The target is a bacterial four helix bundle protein.

Target sequence: MNKDSEFKGEPRIKDIRERIFAFAVRIVKLCQYLEKDTKVSKTLIIQLLKAGTSVGANLEEAQAGQSKPDFISKNAISLKEIRAADYWLRLILATNNFEEKVKSGIEELIGESSEIGKIIGSIIISAKKEV

Starting minibinder sequence: MSFEEILEKAYELAKKIDEGDEDAAKELEEFAKEDPLAKKLIKFVADISEETGASAASVLSVLKGMFGDEGLKDLEKLIEKQ

This is the structural model for those sequences.
Amino acid sequence: MNKDSEFKGEPRIKDIRERIFAFAVRIVKLCQYLEKDTKVSKTLIIQLLKAGTSVGANLEEAQAGQSKPDFISKNAISLKEIRAADYWLRLILATNNFEEKVKSGIEELIGESSEIGKIIGSIIISAKKEV
Amino acid sequence: MSFEEILEKAYELAKKIDEGDEDAAKELEEFAKEDPLAKKLIKFVADISEETGASAASVLSVLKGMFGDEGLKDLEKLIEKQ
């Protein structure tokens, strides 16, 4: 039915929203596993869940056509949440023993959160210099 | 060429470069020579990519997500000042 969009190969940039949503899905699945199958602190799991799922919501708000100061402020919130998720992941990994498959999955999430945080942080710094 | 078109072209080439397409790397170099705004965008992205270790495609994806469709004029202004 939508052959035109497939054949045109619409060249729009694959946005970070798909990437952040996939990250949030993985965070949710990890938190479900940690709660059910491990002795990880419920407080740590809740903190991770909140931070990891809030990144996408804050990024969507930043896209709302806001002024430049509002853009910096809202993306700073997204940066805060991705850095918090990164921290909670690393803390959970450091304070628990996991089977290699789970450990590797956590390490992949840390890599993702660290990369996204670095990129957002660098962009915000660049945006502030031009003000 | 509009800034939106510049951004889309840079992103598609960056994705191909990530996939190992050597022709895309040459095409990106030529694009930077053809359009002064494209040159500034590509340099801005390359600098962040080098600083963070992230791919150019990842940097461009995050830029688009942070500014959105309605923020493209603000992104253009940021790049022009580079």
């Amino acid at each position: 039915m939508n052959k035109d969009s497939e054949f045109k190969g619409e060249p729009r940039i694959k946005d970070i929203r798909e990437r952040i949503f996939a990250f949030a899905v993985r965070i949710v699945k990890l938190c479900q596993y940690l709660e059910k199958d491990t002795k990880v602190s419920k407080t740590l799991i809740i903190q991770l869940l909140k931070a990891g799922t809030s990144v996408g919501a804050n990024l969507e708000e930043a896209q709302a056509g806001q002024s430049k100061p509002d853009f910096i402020s809202k993306n700073a919130i997204s940066l805060k949440e991705i850095r918090a998720a990164d921290y909670w992941l690393r803390l959970i990994l450091a304070t628990n023993n996991f089977e290699e498959k789970v450990k590797s999955g956590i390490e992949e999430l840390i890599g993702e959160s660290s990369e996204i945080g670095k990129i957002i942080g660098s962009i915000i710094i660049s945006a502030k210099k031009e003000v | 060429m509009s800034f939106e078109e510049i951004l889309e072209k840079a992103y598609e080439l960056a994705k191909k470069i990530d996939e190992g397409d050597e022709d895309a790397a040459k095409e990106l170099e030529e694009f930077a020579k053809e359009d002064p705004l494209a040159k500034k965008l590509i340099k801005f992205v390359a600098d962040i990519s080098e600083e963070t270790g992230a791919s150019a495609a990842s940097v461009l994806s995050v830029l688009k997500g942070m500014f959105g469709d309605e923020g493209l004029k603000d992104l253009e202004k940021l790049i022009e000042k580079q």

Every structure and binding effect described here is predicted by computation rather than measured.

The first trial changes binder Glu12 to Leu and Leu63 to Glu. Glu12 only grazes target Pro11 and Arg12, while Leu63 packs against target Ile123. Predicted affinity falls steeply, and the starting design remains the parent. No reliable pose emerges. Placing a charge against an isoleucine is a likely cost, although the two mutations cannot be separated.

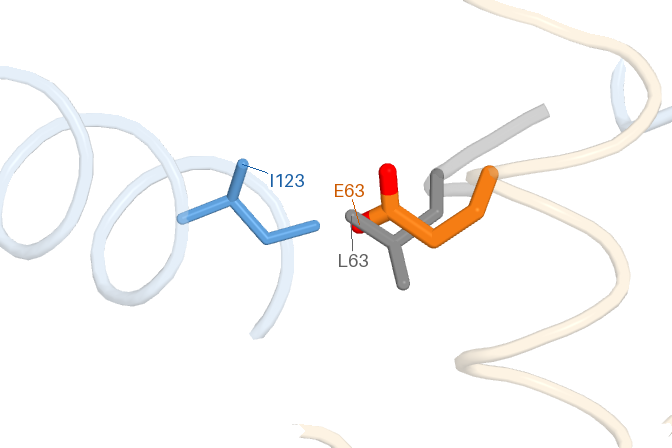
Binder Leu63 to Glu beside target Ile123, with the variant overlaid on the parent's pose, the old side chain gray, the new one orange and the target blue. Only one of the repeated predictions is pictured each time, with dashes for its possible hydrogen bonds; the description keeps to bonds found in a majority of the models.

Trial 2 changes binder Glu70 to Met, at a loop position with no consistent target contact. The variant ranks about level with the parent, which is kept. Methionine merely brushes target Gln63, probably too lightly for its hydrophobicity to matter.

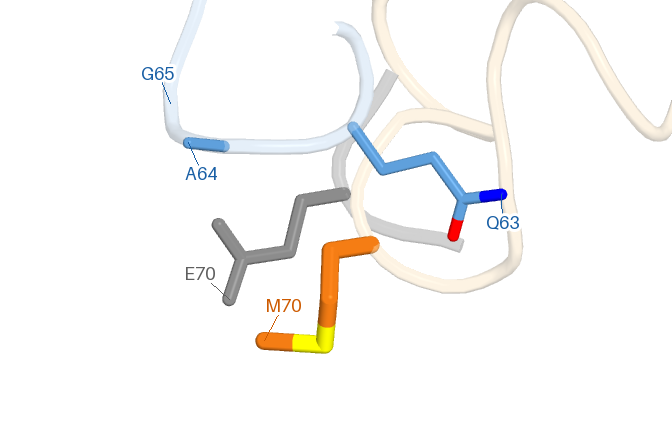
Binder Glu70 to Met, with target Gln63, Ala64 and Gly65.

Trial 3 combines Glu8 to Ser with Lys64 to Asp. Binder Glu8 skims target Pro11, Arg12 and Ile13, and Lys64 packs on that Ile13. The pair outperforms the parent in silico and is carried forward. Ser8 hardly meets the target, whereas Asp64 keeps the Ile13 contact and forms a salt bridge with target Arg12. Elsewhere, binder Met66 gains a backbone hydrogen bond to target Asn75, and Ser61 loses one to target Lys14. Reversing the charge near an arginine plausibly helps, though neither mutation is tested alone.

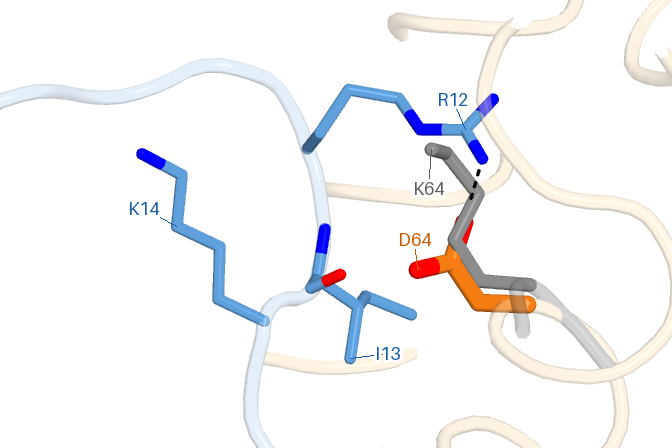
Binder Lys64 to Asp, with target Arg12, Ile13 and Lys14.

In trial 4, binder Ser61 to Leu accompanies Met66 to Phe. Ser61 lightly touches target Ile13, Asp15 and Ile16, while Met66 lies against target Phe71, Asn75, Ile120 and Ile123. The variant ranks far worse and is dropped. Leu61 packs on target Ile13 and Asp15. Phe66 reaches target Ile16 and Leu59 but gives up Phe71, Ile123 and the backbone bond to Asn75. Either larger side chain may fit poorly here.

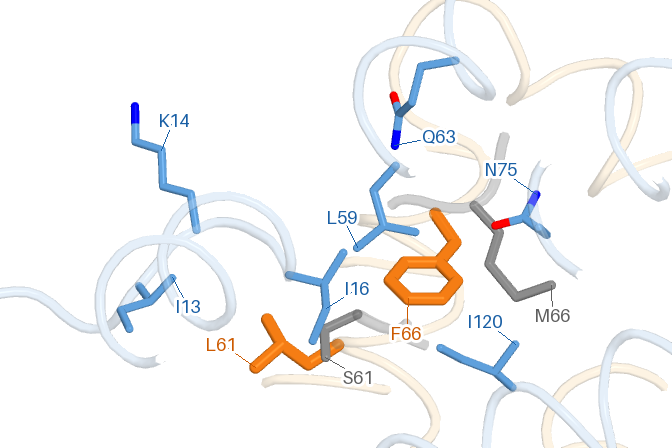
Binder Met66 to Phe and Ser61 to Leu, with target Ile13, Lys14, Ile16, Leu59, Gln63, Asn75 and Ile120.

Trial 5 makes Phe44 to His and Leu60 to Phe. Binder Phe44 rests on target Ser126, and Leu60 just reaches target Ile13. The predicted effect is strongly negative, so the parent stays. The complex has no dependable pose to inspect. Histidine is smaller and more polar than phenylalanine and may pack less well, but the other mutation could contribute.

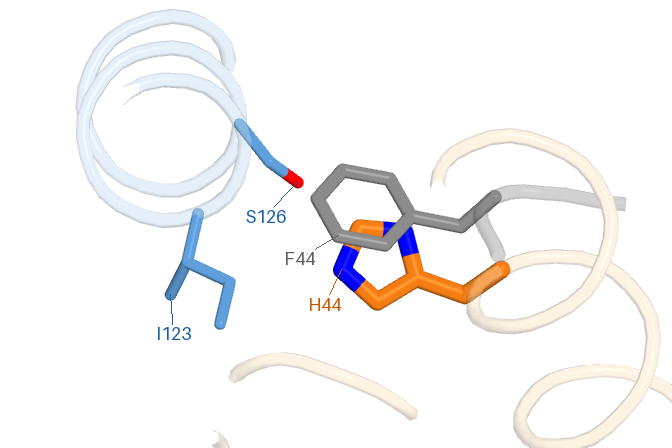
Binder Phe44 to His, with target Ile123 and Ser126.

Trial 6 changes binder Leu78 to Phe, where the leucine packs on target Ala127. Predicted affinity rises, and this variant becomes the parent. Phe78 covers both Ser126 and Ala127 of the target, and binder Phe44 now also meets target Ile123. These small serine and alanine side chains probably leave room for a broad ring to lie against the helix.

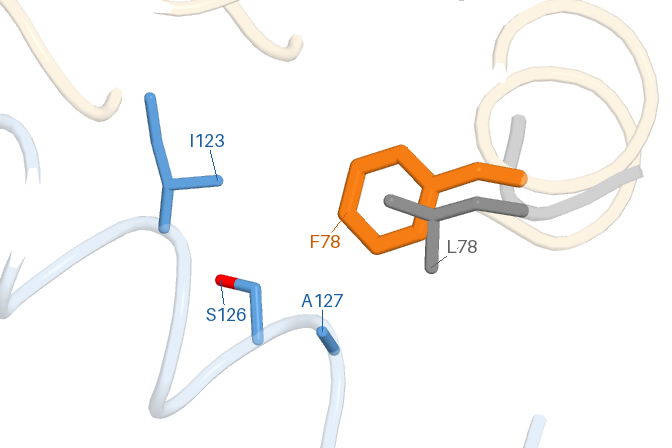
Binder Leu78 to Phe, with target Ile123, Ser126 and Ala127.

Trial 7 pairs Glu4 to Arg with Ser61 to Phe. Binder Glu4 grazes target Arg12, and Ser61 in this parent hydrogen bonds to the backbone of target Ile16. The variant underperforms badly in silico and is set aside. Its pose is too uncertain to interpret. Arg4 could repel the target's arginine, while Phe61 replaces a hydrogen-bonding hydroxyl with a bulky ring, so either may be responsible.

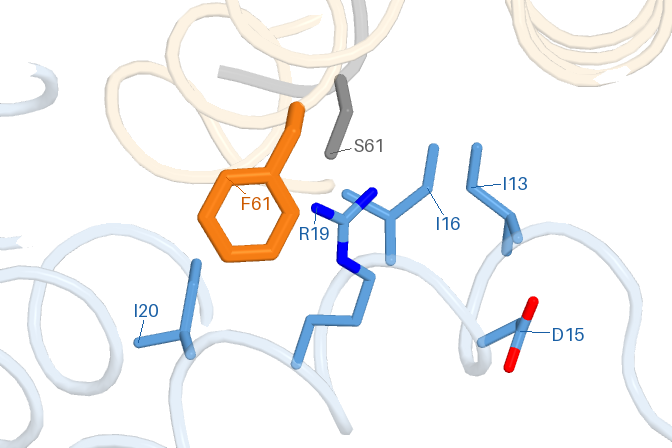
Binder Ser61 to Phe, with target Ile13, Asp15, Ile16, Arg19 and Ile20.

Next, trial 8 introduces Phe44 to Val and Asp74 to Glu. Binder Phe44 packs on target Ile123 and Ser126, while Asp74 has only a glancing contact with target Gln66. Predicted affinity falls sharply, and neither mutation is kept. Glu74 behaves much like the aspartate, but Val44 has no stable target contact, and binder Met66 loses its backbone bond to target Asn75. Together with the histidine variant, this suggests that position 44 needs a large nonpolar side chain, though both results involve a second mutation.

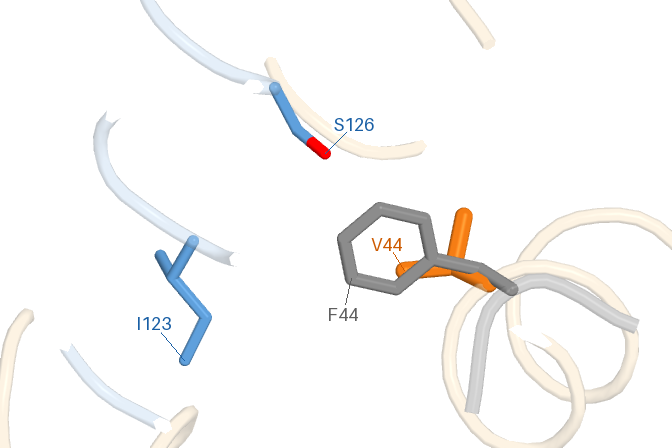
Binder Phe44 to Val, with target Ile123 and Ser126.

Trial 9 changes binder Met66 to Trp alone. The methionine touches target Phe71, Ile120 and Ile123, and both packs and makes a backbone hydrogen bond with Asn75. The variant ranks worse, leaving the parent in place. Trp66 hydrogen bonds to target Asn75 and reaches Ile16, Leu59 and Ser78, yet, like Phe66, it leaves Phe71 and Ile123. Binder Gly68 and Leu72 also lose target Arg12, and Asp69 loses its salt bridge with target Arg17. A flexible chain seems to fit this site better than a rigid ring.

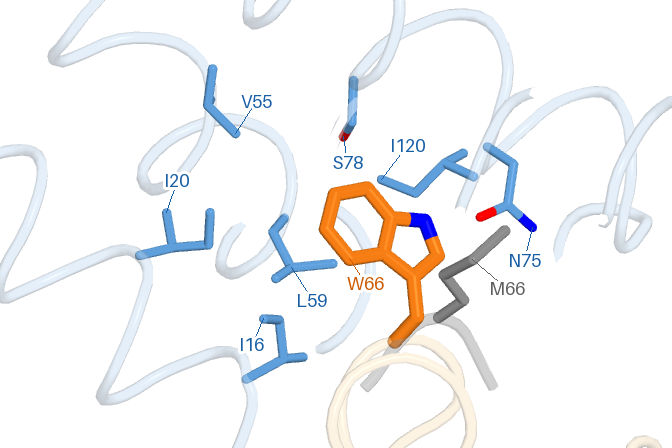
Binder Met66 to Trp, with target Ile16, Ile20, Val55, Leu59, Asn75, Ser78 and Ile120.

Trial 10 brings together Leu63 to Gln and Phe78 to Met. Binder Leu63 packs on target Ile123, and Phe78 on target Ser126 and Ala127. The predicted effect is large and negative, and the parent is retained. The binder adopts a different pose, with Gln63 hydrogen bonding to target Ser126 and Met78 against target Lys129 and Glu130. The original packing presumably helps set the binder's position, although the share of each mutation is unknown.

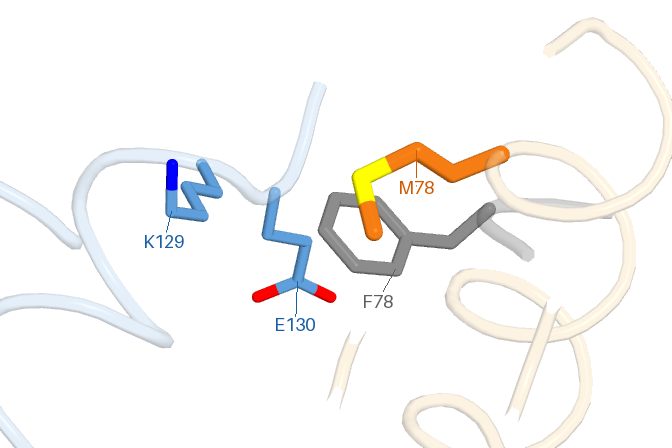
Binder Phe78 to Met, with target Lys129 and Glu130 and the old binder overlaid on the new pose.

In trial 11 the mutation is binder Tyr11 to Ile. The tyrosine packs on target Ile13 and Asp15 and hydrogen bonds to the aspartate. This variant underperforms in silico and is discarded. Ile11 contacts target Arg12 instead, while binder Asp64 loses target Ile13 and Leu72 loses Arg12. Tyrosine probably suits this mixed surface by offering a ring to the isoleucine and a hydroxyl to the carboxylate.

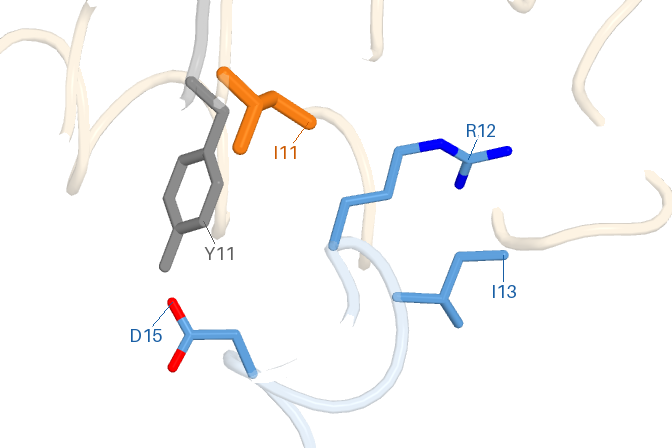
Binder Tyr11 to Ile, with target Arg12, Ile13 and Asp15.

Trial 12 combines Ala54 to Tyr with Phe67 to Arg. Binder Ala54 sits against target Glu115 and Ile119, and Phe67 against target Phe71. Predicted affinity falls, so the parent continues. Tyr54 adds a contact with target Lys118, while Arg67 leaves Phe71 and lies near the like charge of target Arg17. The pose shifts, gaining hydrogen bonds to target Arg19 but breaking the salt bridge from binder Asp64 to target Arg12. Repulsion and lost aromatic packing are plausible causes, though the bulk of Tyr54 may also matter.

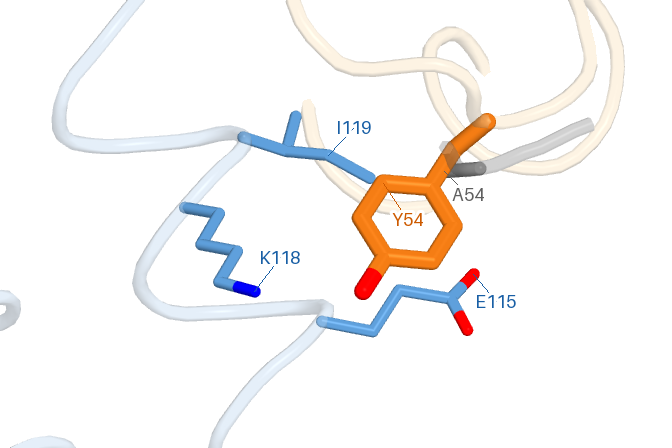
Binder Ala54 to Tyr, with target Glu115, Lys118 and Ile119.

Trial 13 changes binder Leu7 to Phe, where leucine packs on target Arg12 and Ile13. The variant ranks much worse and is not kept. Phe7 retains only the Ile13 contact. Binder Gly68 and Leu72 lose target Arg12 too, and Ser61 packs on target Ile16 but no longer bonds to its backbone. The larger ring appears to disturb the fit around this target loop.

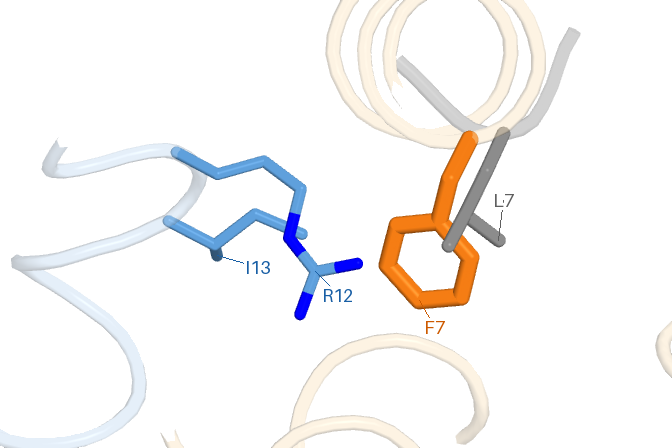
Binder Leu7 to Phe, with target Arg12 and Ile13.

Trial 14 makes binder Leu63 to Ile, at the contact with target Ile123. Predicted affinity falls a long way, and the parent stands. Ile63 still packs on Ile123, and binder Asp64 and Gly65 gain hydrogen bonds. However, binder Met66 loses target Phe71 and its bond to Asn75, and Gly68 loses its bond to target Arg12. Isoleucine branches closer to the backbone, which may unsettle the helix. Since the Glu and Gln variants also rank far worse, leucine's shape seems to matter as well as its hydrophobicity.

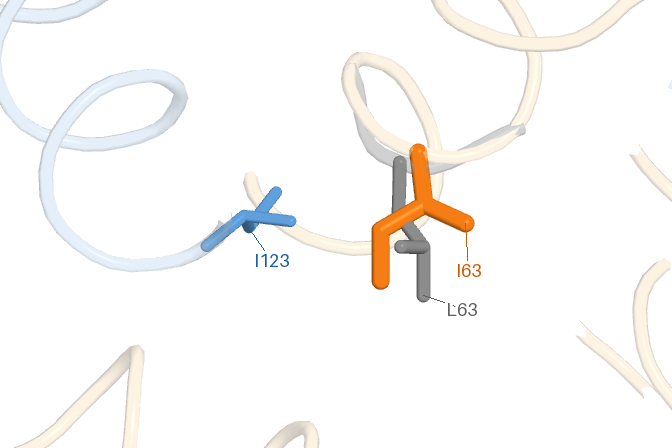
Binder Leu63 to Ile, with target Ile123.

Trial 15 pairs Ser8 to Leu with Val62 to Thr. Binder Ser8 barely reaches target Arg12, and Val62 packs on target Ile16 and Ile119. The predicted effect is positive, and both mutations enter the parent. Leu8 packs on Arg12, while Thr62, similar in shape to valine, keeps both isoleucine contacts. Binder Asp69 gains a backbone hydrogen bond to target Gln63, and Ser58 loses its bond to target Glu115. The added packing on the arginine may explain the gain, but neither mutation is isolated.

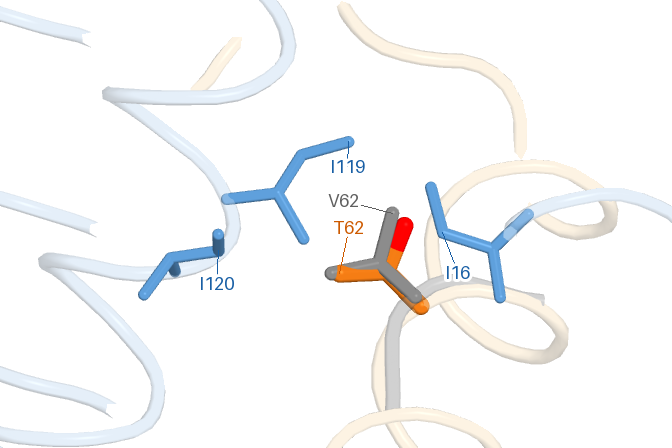
Binder Val62 to Thr, with target Ile16, Ile119 and Ile120.

Trial 16 tests binder Leu60 to Phe alone, at a position now without lasting target contact. Predicted affinity is essentially unchanged, and the parent is kept. Phe60 also stays clear of the target, and the loss of hydrogen bonds from binder Asp69 and Gln82 has little apparent cost. This points toward His44 as the cause in trial 5, although the parent has since changed.

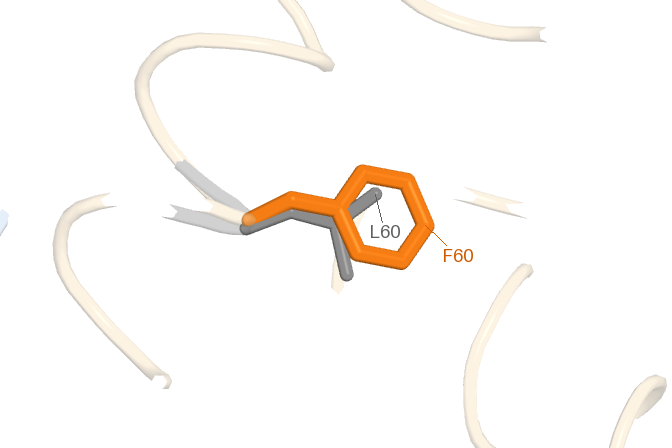
Binder Leu60 to Phe, with no target residue near enough to draw.

Trial 17 changes binder Ala54 to Gly, removing the methyl group from a residue that packs on target Glu115 and Ile119. The variant performs about equally in silico and is not adopted. Gly54 only brushes those residues, but binder Thr52 now packs on target Ile119, perhaps compensating.

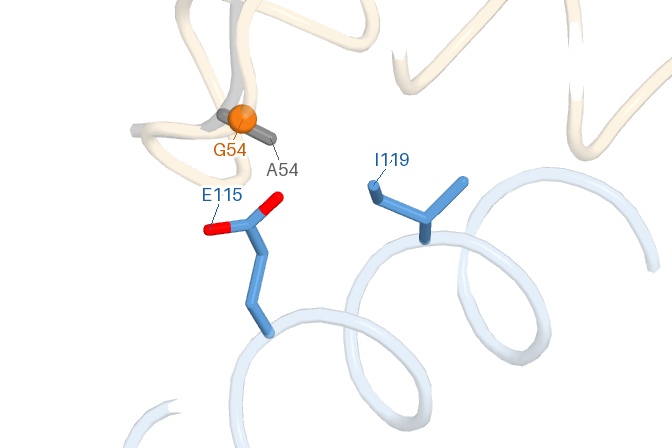
Binder Ala54 to Gly, with target Glu115 and Ile119.

In trial 18, the mutation is binder Leu72 to Ser, where leucine lies against target Arg12. The variant ranks below the parent, which remains. Ser72 makes no persistent contact, and binder Glu4 also loses its packing on Arg12. Serine is probably too short to support the arginine's long side chain.

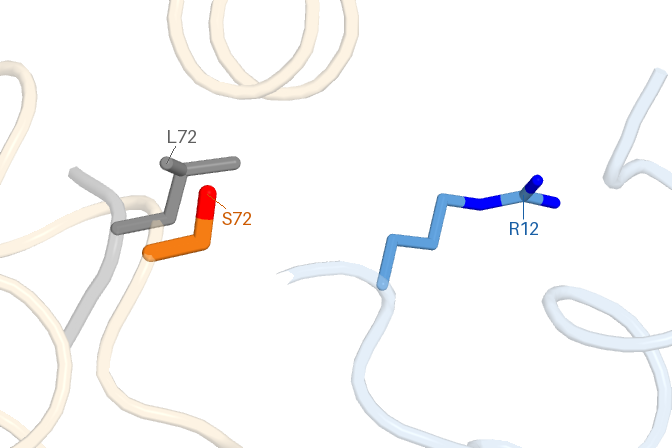
Binder Leu72 to Ser, with target Arg12.

Trial 19 combines Glu4 to Phe with Tyr11 to Trp. Binder Glu4 packs on target Arg12, while Tyr11 packs on target Ile13 and hydrogen bonds to Asp15. Predicted affinity falls, and both mutations are left behind. Phe4 covers target Pro11 and Arg12, and Trp11 touches Ile13 and Asp15 without the hydrogen bond. Binder Leu8 loses target Arg12, and Ser61 loses its bond to target Ile16. As with Ile11, the missing hydroxyl may matter, though Phe4 could share the cost.

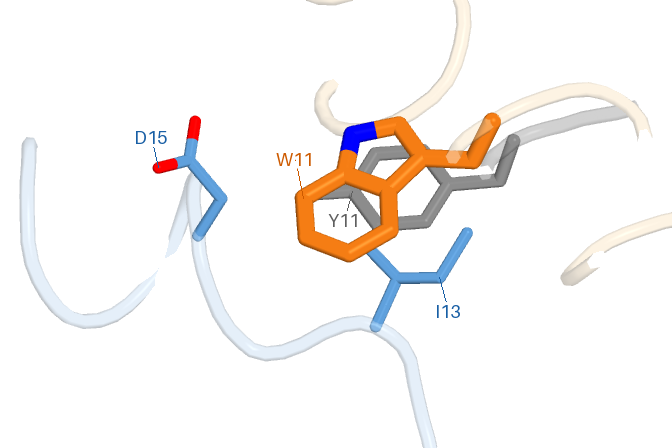
Binder Tyr11 to Trp, with target Ile13 and Asp15.

The best design overall comes from trial 15 and carries Glu8 to Leu, Val62 to Thr, Lys64 to Asp and Leu78 to Phe. It ranks far better than the start, with a confidently predicted interface.

Final sequence: MSFEEILLKAYELAKKIDEGDEDAAKELEEFAKEDPLAKKLIKFVADISEETGASAASVLSTLDGMFGDEGLKDLEKFIEKQ

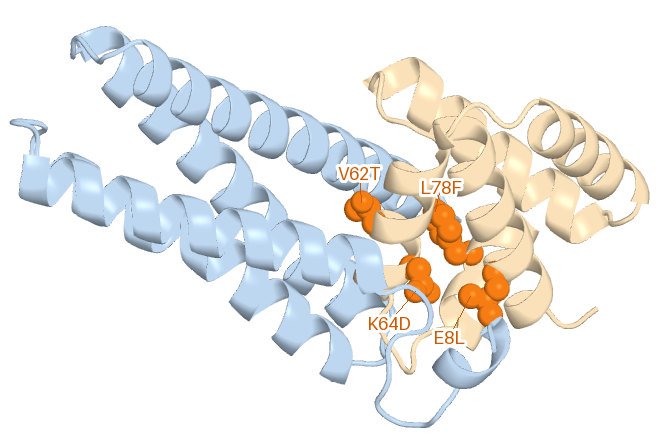
The final complex, with the target pale blue, the binder pale orange and side chains that differ from the start as orange spheres.

Along the target helix bearing Ile123, Ser126 and Ala127, the predictions favor well-matched nonpolar packing: leucine at binder position 63 and phenylalanine at 78 and, less certainly, 44. They favor flexible methionine at 66, against target Phe71, Asn75 and Ile120, with Phe67 also on Phe71. Threonine at 62 maintains packing on target Ile16 and Ile119.

Around target Arg12 and Ile13, they favor binder leucines at 7 and 72, and probably leucine at 8 and a salt-bridging aspartate at 64. Binder Tyr11 supplies a hydrogen bond to target Asp15, and the small Ser61 supplies one to the backbone of target Ile16. Binder positions 60 and 70 tolerate the changes tried, and 54 tolerates glycine.

The predictions argue against aromatic rings at binder positions 7 and 66, isoleucine at 11 or 63, and serine at 72. Paired mutations also caution against bulk at 61, polar side chains at 63, smaller ones at 44, and positive charge near target Arg12 or Arg17.